Client: Which surface of the target does this nanobody cover?

Consultant: A patch of helices and loops, mixing acidic and hydrophobic side chains, on a YqcC-like domain-containing protein from Marinobacterium.

Client: The target sequence is: MTPAQQILPILMDIEREMRALELWSESMPDAEALMSQQPFCIDTLDFHEWVQWLLLPRLQHIVLEQLPLPESCSVAPMAEEAFKQISDDTGCLLQLLEELDRAVTDAS

The starting nanobody is: QLQLVESGGGLVQAGGSMRLSCAASGTLRISSMGWHRQAPGKQRELVAKISFLGTYYDDSVKGRFTISRDNTKNTVYLQMNSLKVEDTAVYYCAARGRSSGGYDYWGQGTQVTVSS

Predicted complex (target, then binder):
Amino acid sequence: MTPAQQILPILMDIEREMRALELWSESMPDAEALMSQQPFCIDTLDFHEWVQWLLLPRLQHIVLEQLPLPESCSVAPMAEEAFKQISDDTGCLLQLLEELDRAVTDAS
Amino acid sequence: QLQLVESGGGLVQAGGSMRLSCAASGTLRISSMGWHRQAPGKQRELVAKISFLGTYYDDSVKGRFTISRDNTKNTVYLQMNSLKVEDTAVYYCAARGRSSGGYDYWGQGTQVTVSS
């Protein structure tokens, strides 16, 4: 499988799961919020907004343009911490983020 | 739909302490809450934010202000210690829904006045 063939389906599944959990927004944050100098844009975004607006578009761009993947991806540990306080069952989303971390790391 | 009800605020001497409260009610699932302030003639600025990942503070209040959350009451607090005249402002509670993309919900604001 190419990186695109492996990674794109995972990105689509992540979006679908985030929409089902109401963790997906149709309103794009301000450009300044997306350019935060803080880790994960913690001052301007919540973690799931960082996933939606920064992580997923970046990975999609990389695989569609056949650019070099990051040498490692470790988003799932942060997601596990961020989602602990969500009352909904986030287990499927966490598994998808773990799959993403492995797929990106293995393909790099 | 979300309603934010603020309490606290008032007049305090420099070096004193004050606690602000903000209770959220409604059907919106909140992802984070925060306090902003606006001093006369200045832009509104973020003071403190609490989210699922933890807390964030503006540099001007680190070590003096503490944001906390009571999940059982859906209430956020701002403990303000070692207050300075420069902390005088209207303080606003704000909330971010899980799918809102920004701070869409604001309280009415409460005046904090620090006298020397």
């Amino acid at each position: 499988m190419t990186p695109a063939q492996q990674i794109l389906p995972i990105l689509m599944d992540i979006e679908r799961e985030m929409r089902a959990l109401e963790l997906w927004s149709e309103s794009m944050p301000d450009a300044e919020a997306l350019m935060s100098q803080q880790p994960f844009c913690i001052d301007t975004l919540d973690f799931h907004e960082w996933v939606q607006w920064l992580l997923l578009p970046r990975l999609q761009h990389i695989v569609l343009e056949q650019l070099p993947l990051p040498e490692s991806c470790s988003v799932a540990p942060m997601a596990e911490e961020a989602f602990k306080q969500i009352s909904d069952d986030t287990g499927c989303l966490l598994q998808l983020l773990e799959e993403l971390d492995r797929a990106v790391t293995d393909a790099s | 739909q979300l309603q934010l009800v603020e309490s606290g605020g008032g007049l305090v001497q420099a070096g004193g302490s004050m606690r602000l409260s903000c209770a959220a009610s409604g059907t919106l699932r909140i992802s984070s809450m925060g306090w902003h302030r606006q001093a006369p003639g200045k832009q509104r600025e973020l003071v403190a934010k609490i989210s699922f990942l933890g807390t964030y503070y503006d540099d001007s209040v680190k070590g003096r202000f503490t944001i906390s959350r009571d999940n059982t009451k859906n209430t956020v607090y701002l403990q303000m210690n070692s207050l300075k005249v420069e902390d005088t402002a209207v303080y606003y509670c704000a909330a971010r829904g899980r799918s809102s993309g920004g701070y869409d919900y604001w309280g009415q604001g409460t005046q904090v006045t620090v006298s020397s």

How should I read the results?

Consultant: Every structure and outcome here is computed, and none has been checked by experiment. Each nanobody mutant is compared with the baseline, the best design so far. Numbering is sequential along each chain and follows no antibody scheme.

Client: What does Gly101Arg do in CDR3?

Consultant: It scores below the baseline. Gly101 only grazes target Ser25, Ser27, Pro29 and Glu49, and with arginine the nanobody has no reliable placement. There may be too little room for a long side chain.

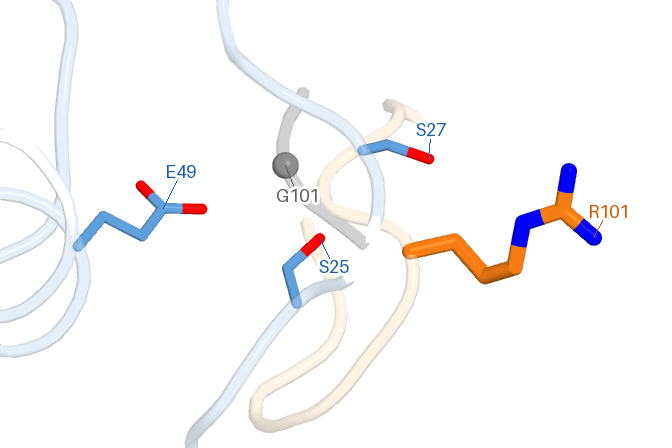
Gly101Arg overlaid on the baseline pose, with the old residue gray, the new one orange, and target Ser25, Ser27 and Glu49 blue. The close-ups each come from a single predicted structure, whose polar contacts are dashed; the text follows the consensus of the predictions, so the two can differ.

Client: And Ser100Tyr, next door?

Consultant: Predicted binding is reduced. Serine lightly brushes target Ser25 and Ser27, while the mutant's docking is uncertain, so the contacts offer little explanation.

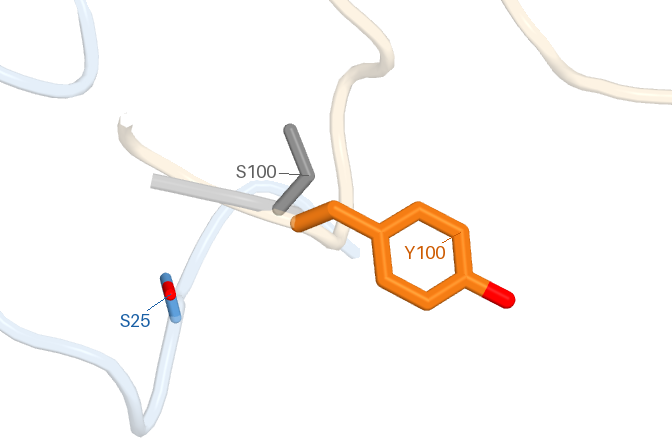
Ser100Tyr beside target Ser25.

Client: What about Arg29Asp in CDR1?

Consultant: It is predicted to destabilize the complex. Arginine forms a salt bridge with target Asp88, and the mutant finds no convincing pose. Aspartate plausibly repels that acidic partner.

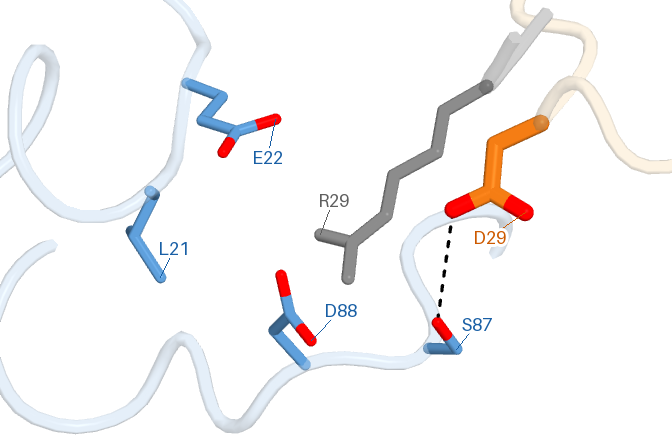
Arg29Asp with target Leu21, Glu22, Ser87 and Asp88.

Client: And Arg29Lys?

Consultant: Predicted binding is essentially unchanged. Lysine keeps the salt bridge to target Asp88, suggesting that either positive side chain serves. The baseline retains arginine.

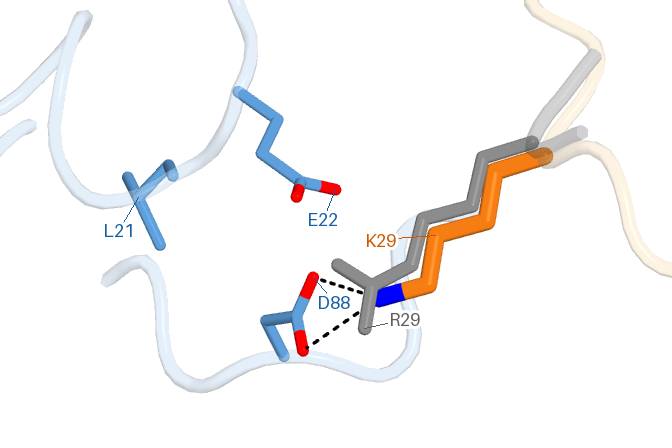
Arg29Lys with target Leu21, Glu22 and Asp88.

Client: How does Arg96Tyr fare in CDR3?

Consultant: The modelled interface deteriorates sharply. Arginine hydrogen-bonds to the backbone of target Thr44 and pairs with target Glu49. The mutant cannot be placed with confidence, probably because a neutral ring cannot reproduce that charged link.

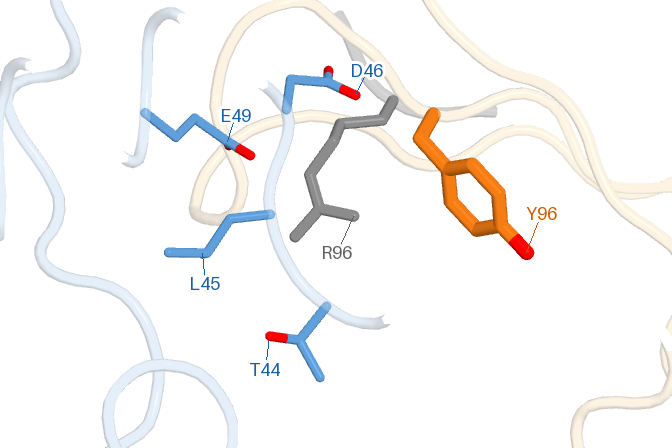
Arg96Tyr with target Thr44, Leu45, Asp46 and Glu49.

Client: What happens with Ser99Thr in the same loop?

Consultant: It scores level with the baseline and is not adopted. The backbone hydrogen bond to target Ser25 persists, and threonine's added packing against that residue brings no evident benefit.

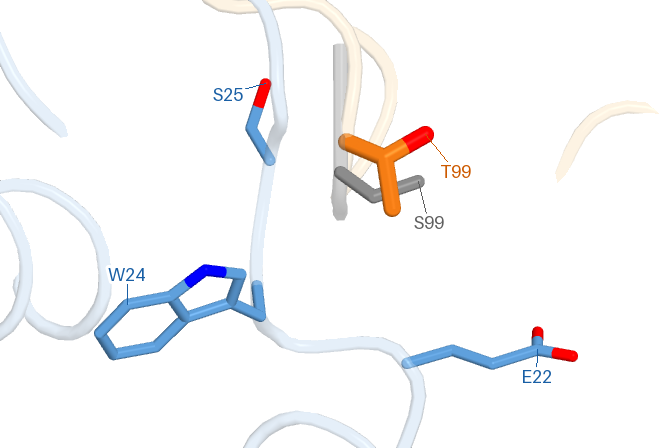
Ser99Thr with target Glu22, Trp24 and Ser25.

Client: And Gly101Tyr?

Consultant: Predicted binding is reduced. Glycine's glancing contacts give way to an uncertain pose, as they do with arginine. The loop may need glycine's small size or its backbone freedom here.

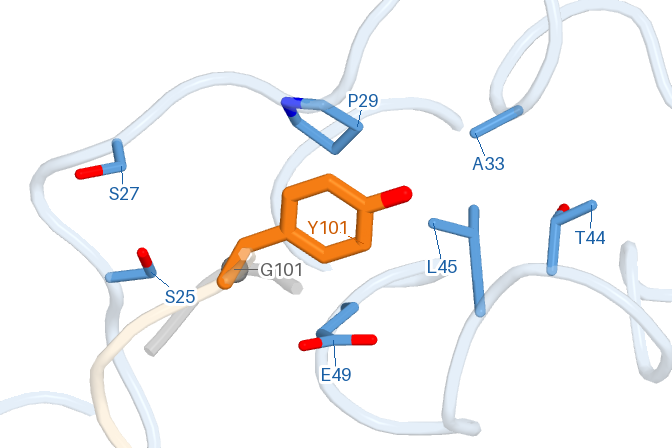
Gly101Tyr amid target residues including Ser25, Ser27, Pro29 and Glu49.

Client: What does Leu53Ile do in CDR2?

Consultant: It scores above the baseline and is carried forward. Isoleucine keeps leucine's contacts with target Phe47, Met78 and Ala82 and also reaches target Ile42, perhaps fitting this hydrophobic patch better. Nanobody framework residue Asn71 gains a hydrogen bond to target Gln85.

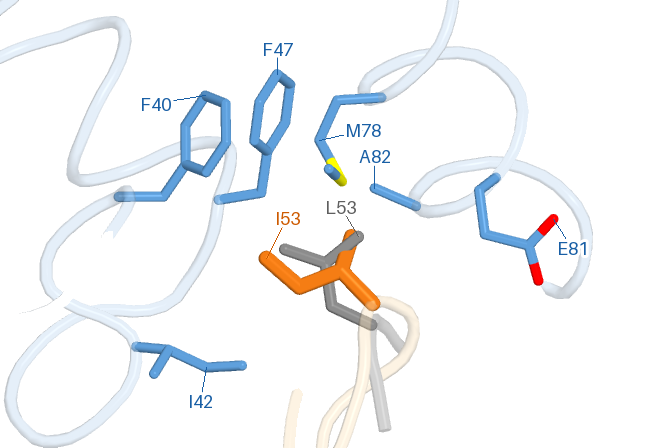
Leu53Ile with target Phe40, Ile42, Phe47, Met78, Glu81 and Ala82.

Client: What about Ser31Arg/Phe52Asn, spanning CDR1 and CDR2?

Consultant: The pair is predicted to destabilize the complex greatly. In the baseline, Ser31 hydrogen-bonds to target Asp46 and Phe52 rests against target Ala82 and Gln85. The mutant has no dependable pose, and neither replacement can be blamed alone.

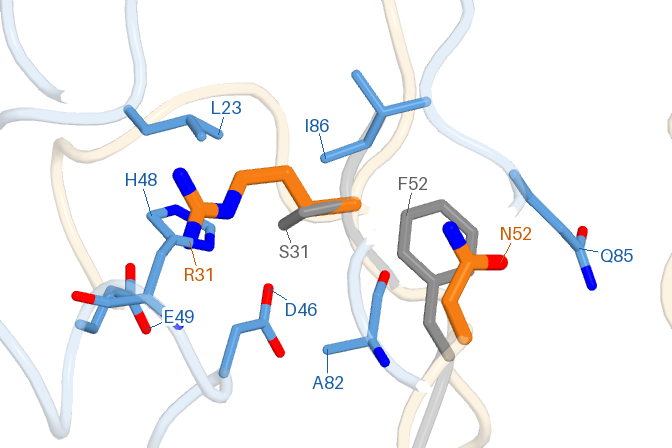
Ser31Arg/Phe52Asn overlaid on the baseline pose, near target residues including Asp46, Ala82 and Gln85.

Client: How does Arg29Leu compare?

Consultant: It scores below the baseline. Arginine now forms salt bridges with target Glu22 and Asp88, whereas leucine scarcely reaches Glu22. Losing the charge probably outweighs a new contact between nanobody Ile53 and target Glu81.

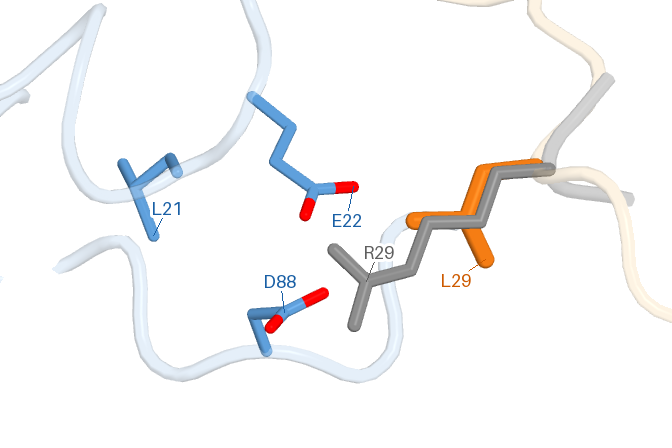
Arg29Leu with target Leu21, Glu22 and Asp88.

Client: And Ser51His in CDR2?

Consultant: Predicted binding is greatly reduced. Serine sits just within reach of target Ile42 and Asp46, and histidine leaves the docking unresolved. Its ring may crowd a tight space.

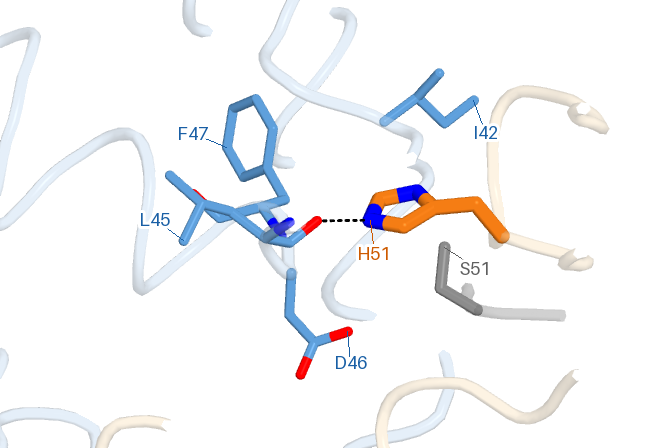
Ser51His with target Ile42, Leu45, Asp46 and Phe47.

Client: What comes of Ile53Phe/Arg98Tyr, in CDR2 and CDR3?

Consultant: The modelled interface improves, making this the baseline. Phe53 keeps target Phe47 and Met78, exchanging Ile42 and Ala82 for Phe40. Tyr98 gives up arginine's bonds to target Asp88 and the Leu21 backbone, but still touches Leu23 and keeps its backbone hydrogen bond to His48. It adds packing against target His48 and Ile86 and a hydrogen bond to the Ala82 backbone.

Meanwhile, nanobody Arg29 trades its salt bridge with target Glu22 for hydrogen bonds to the Leu21 and Glu22 backbones, and nanobody Asn71 loses its bond to target Gln85. Aromatic rings may fill these surfaces better, but the credit cannot be divided.

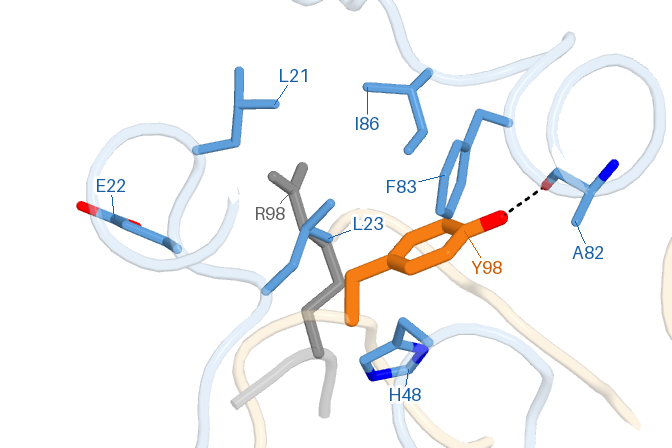
Arg98Tyr among target residues including Leu23, His48, Ala82 and Ile86.

Client: What about Ser99Gly?

Consultant: It scores far below the baseline. Like serine here, glycine hydrogen-bonds to the backbone of target Glu22, but nanobody Tyr98 loses its backbone bond to target His48. Extra flexibility may unsettle the loop.

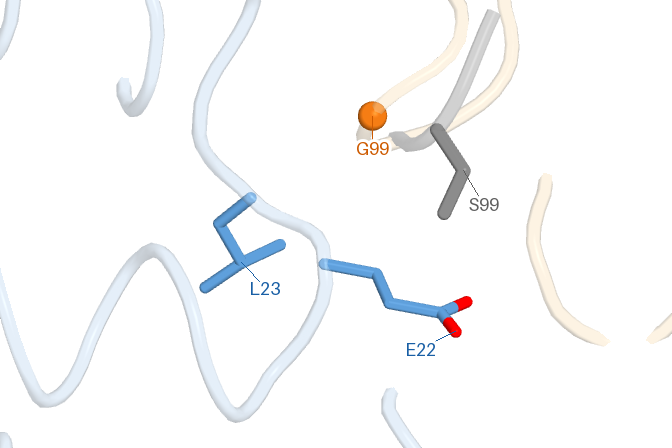
Ser99Gly with target Glu22 and Leu23.

Client: And Arg29Gly/Phe52Leu?

Consultant: The modelled interface deteriorates severely. Gly29 loses arginine's links to target Leu21, Glu22 and Asp88, while Leu52 keeps target Ala82 but loses Gln85. Either replacement, or both, could be responsible.

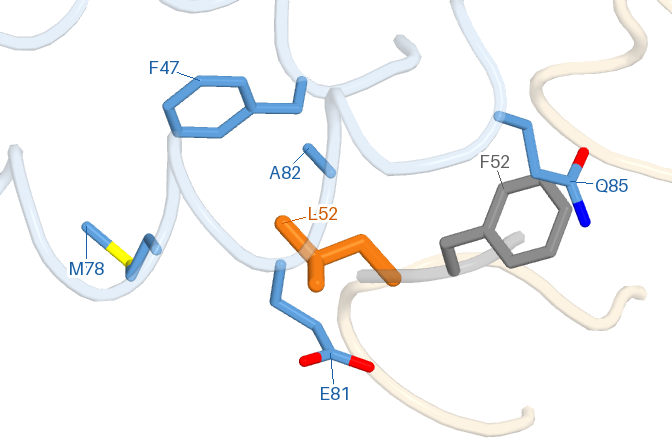
Phe52Leu with target Phe47, Met78, Glu81, Ala82 and Gln85.

Client: What does Phe52Gly do?

Consultant: It is predicted to stabilize the complex and joins the baseline. The ring's packing against target Ala82 and Gln85 goes, and glycine merely skims Glu81 and Ala82. However, nanobody Phe53 gains contacts with target Asp46 and Trp50, and nanobody Asn71 regains its hydrogen bond to target Gln85. Removing one ring may let its neighbour settle deeper.

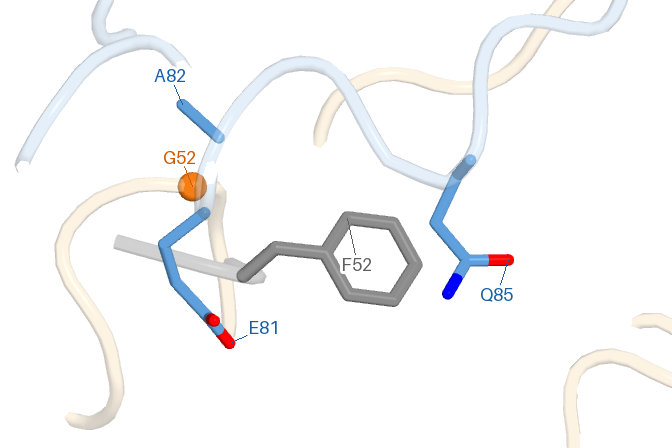
Phe52Gly with target Glu81, Ala82 and Gln85.

Client: How about Ser99Arg?

Consultant: Predicted binding is about the same, so serine stays. In place of serine's bond to the target Glu22 backbone, Arg99 packs and forms a salt bridge with Glu22, and hydrogen-bonds to target Trp24 and Ser25. Nanobody Gly101 also bonds to that serine. Packing lost by nanobody Ser31, Asn71 and Arg96 may cancel these gains.

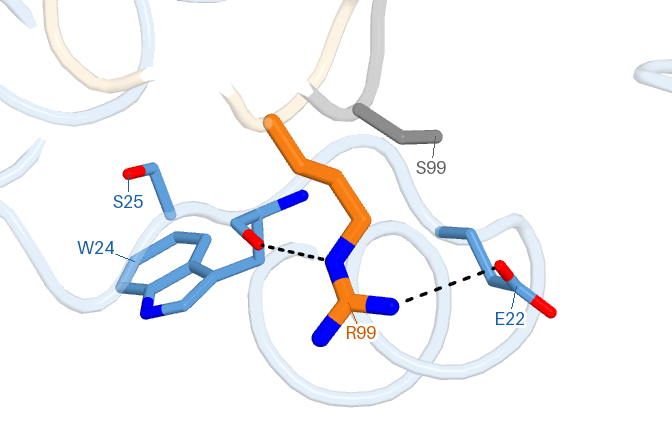
Ser99Arg with target Glu22, Trp24 and Ser25.

Client: And Gly52Ser/Tyr98Pro?

Consultant: This mutant scores far below the baseline. No trustworthy pose remains. Gly52 has little direct contact to lose, whereas Tyr98 engages target Leu23, His48, Ala82 and Ile86. Proline removes the aromatic ring and backbone NH, a plausible cause, though serine may contribute.

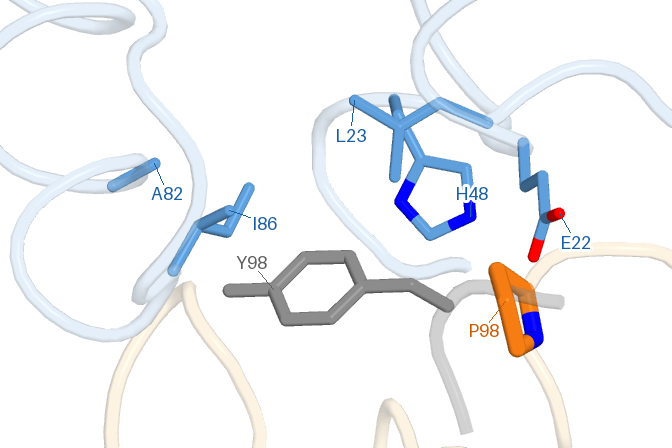
Tyr98Pro with target Glu22, Leu23, His48, Ala82 and Ile86.

Client: What does Arg29Leu do on this baseline?

Consultant: It leaves predicted binding roughly unchanged, and arginine stays. Leucine gives up the bonds to target Leu21, Glu22 and Asp88 but lies against target Ile86. That contact, absent in the earlier leucine mutant, may compensate, so a replacement's effect can depend on its surroundings.

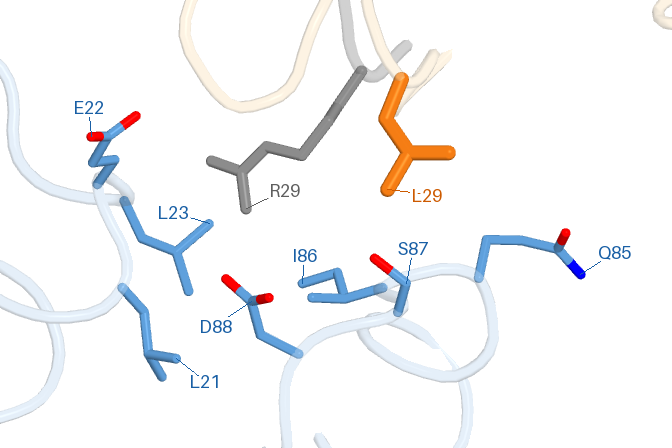
Arg29Leu near target residues including Leu21, Glu22, Ile86 and Asp88.

Client: Which design comes out best overall?

Consultant: The one carrying Phe52Gly/Leu53Phe/Arg98Tyr, which scores far above the start and has a confidently predicted interface. Its sequence is: QLQLVESGGGLVQAGGSMRLSCAASGTLRISSMGWHRQAPGKQRELVAKISGFGTYYDDSVKGRFTISRDNTKNTVYLQMNSLKVEDTAVYYCAARGYSSGGYDYWGQGTQVTVSS

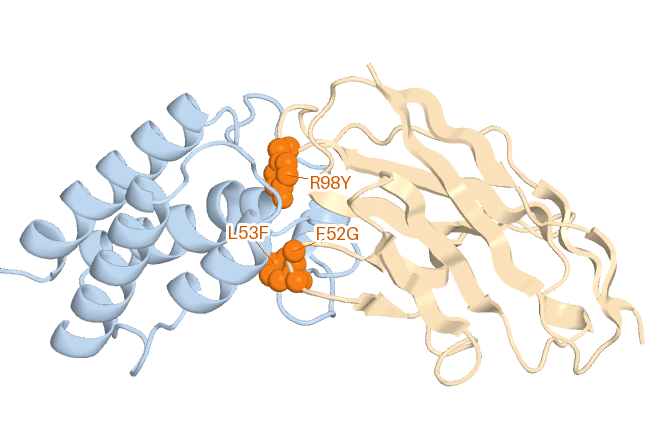
The whole final complex, with the target pale blue, the nanobody pale orange and side chains differing from the start as orange spheres.

Client: So what does this target want from a binder?

Consultant: The predictions favor polar and positive partners for its acidic residues. Nanobody Ser31, Ser32 and Lys49 converge on target Asp46, and nanobody Arg96 pairs with target Glu49. Nanobody Arg29 meets target Asp88, although lysine matches it in the starting design and leucine in the final one.

They also favor aromatic packing, supplied jointly by nanobody Phe53, in the patch around target Phe40, Phe47, Trp50 and Met78, and nanobody Tyr98, against target Leu23, His48 and Ile86. Nanobody Tyr56 covers target Gln38, Ile42 and Asp43. Glycine is preferred at binder position 52 when Phe53 sits beside it.

On the binder, the predictions argue against bulky residues at 51, 100 and 101, a negative charge at 29, glycine at 99 and tyrosine in place of Arg96. Proline at 98 is also suspect, though it appears only alongside another replacement.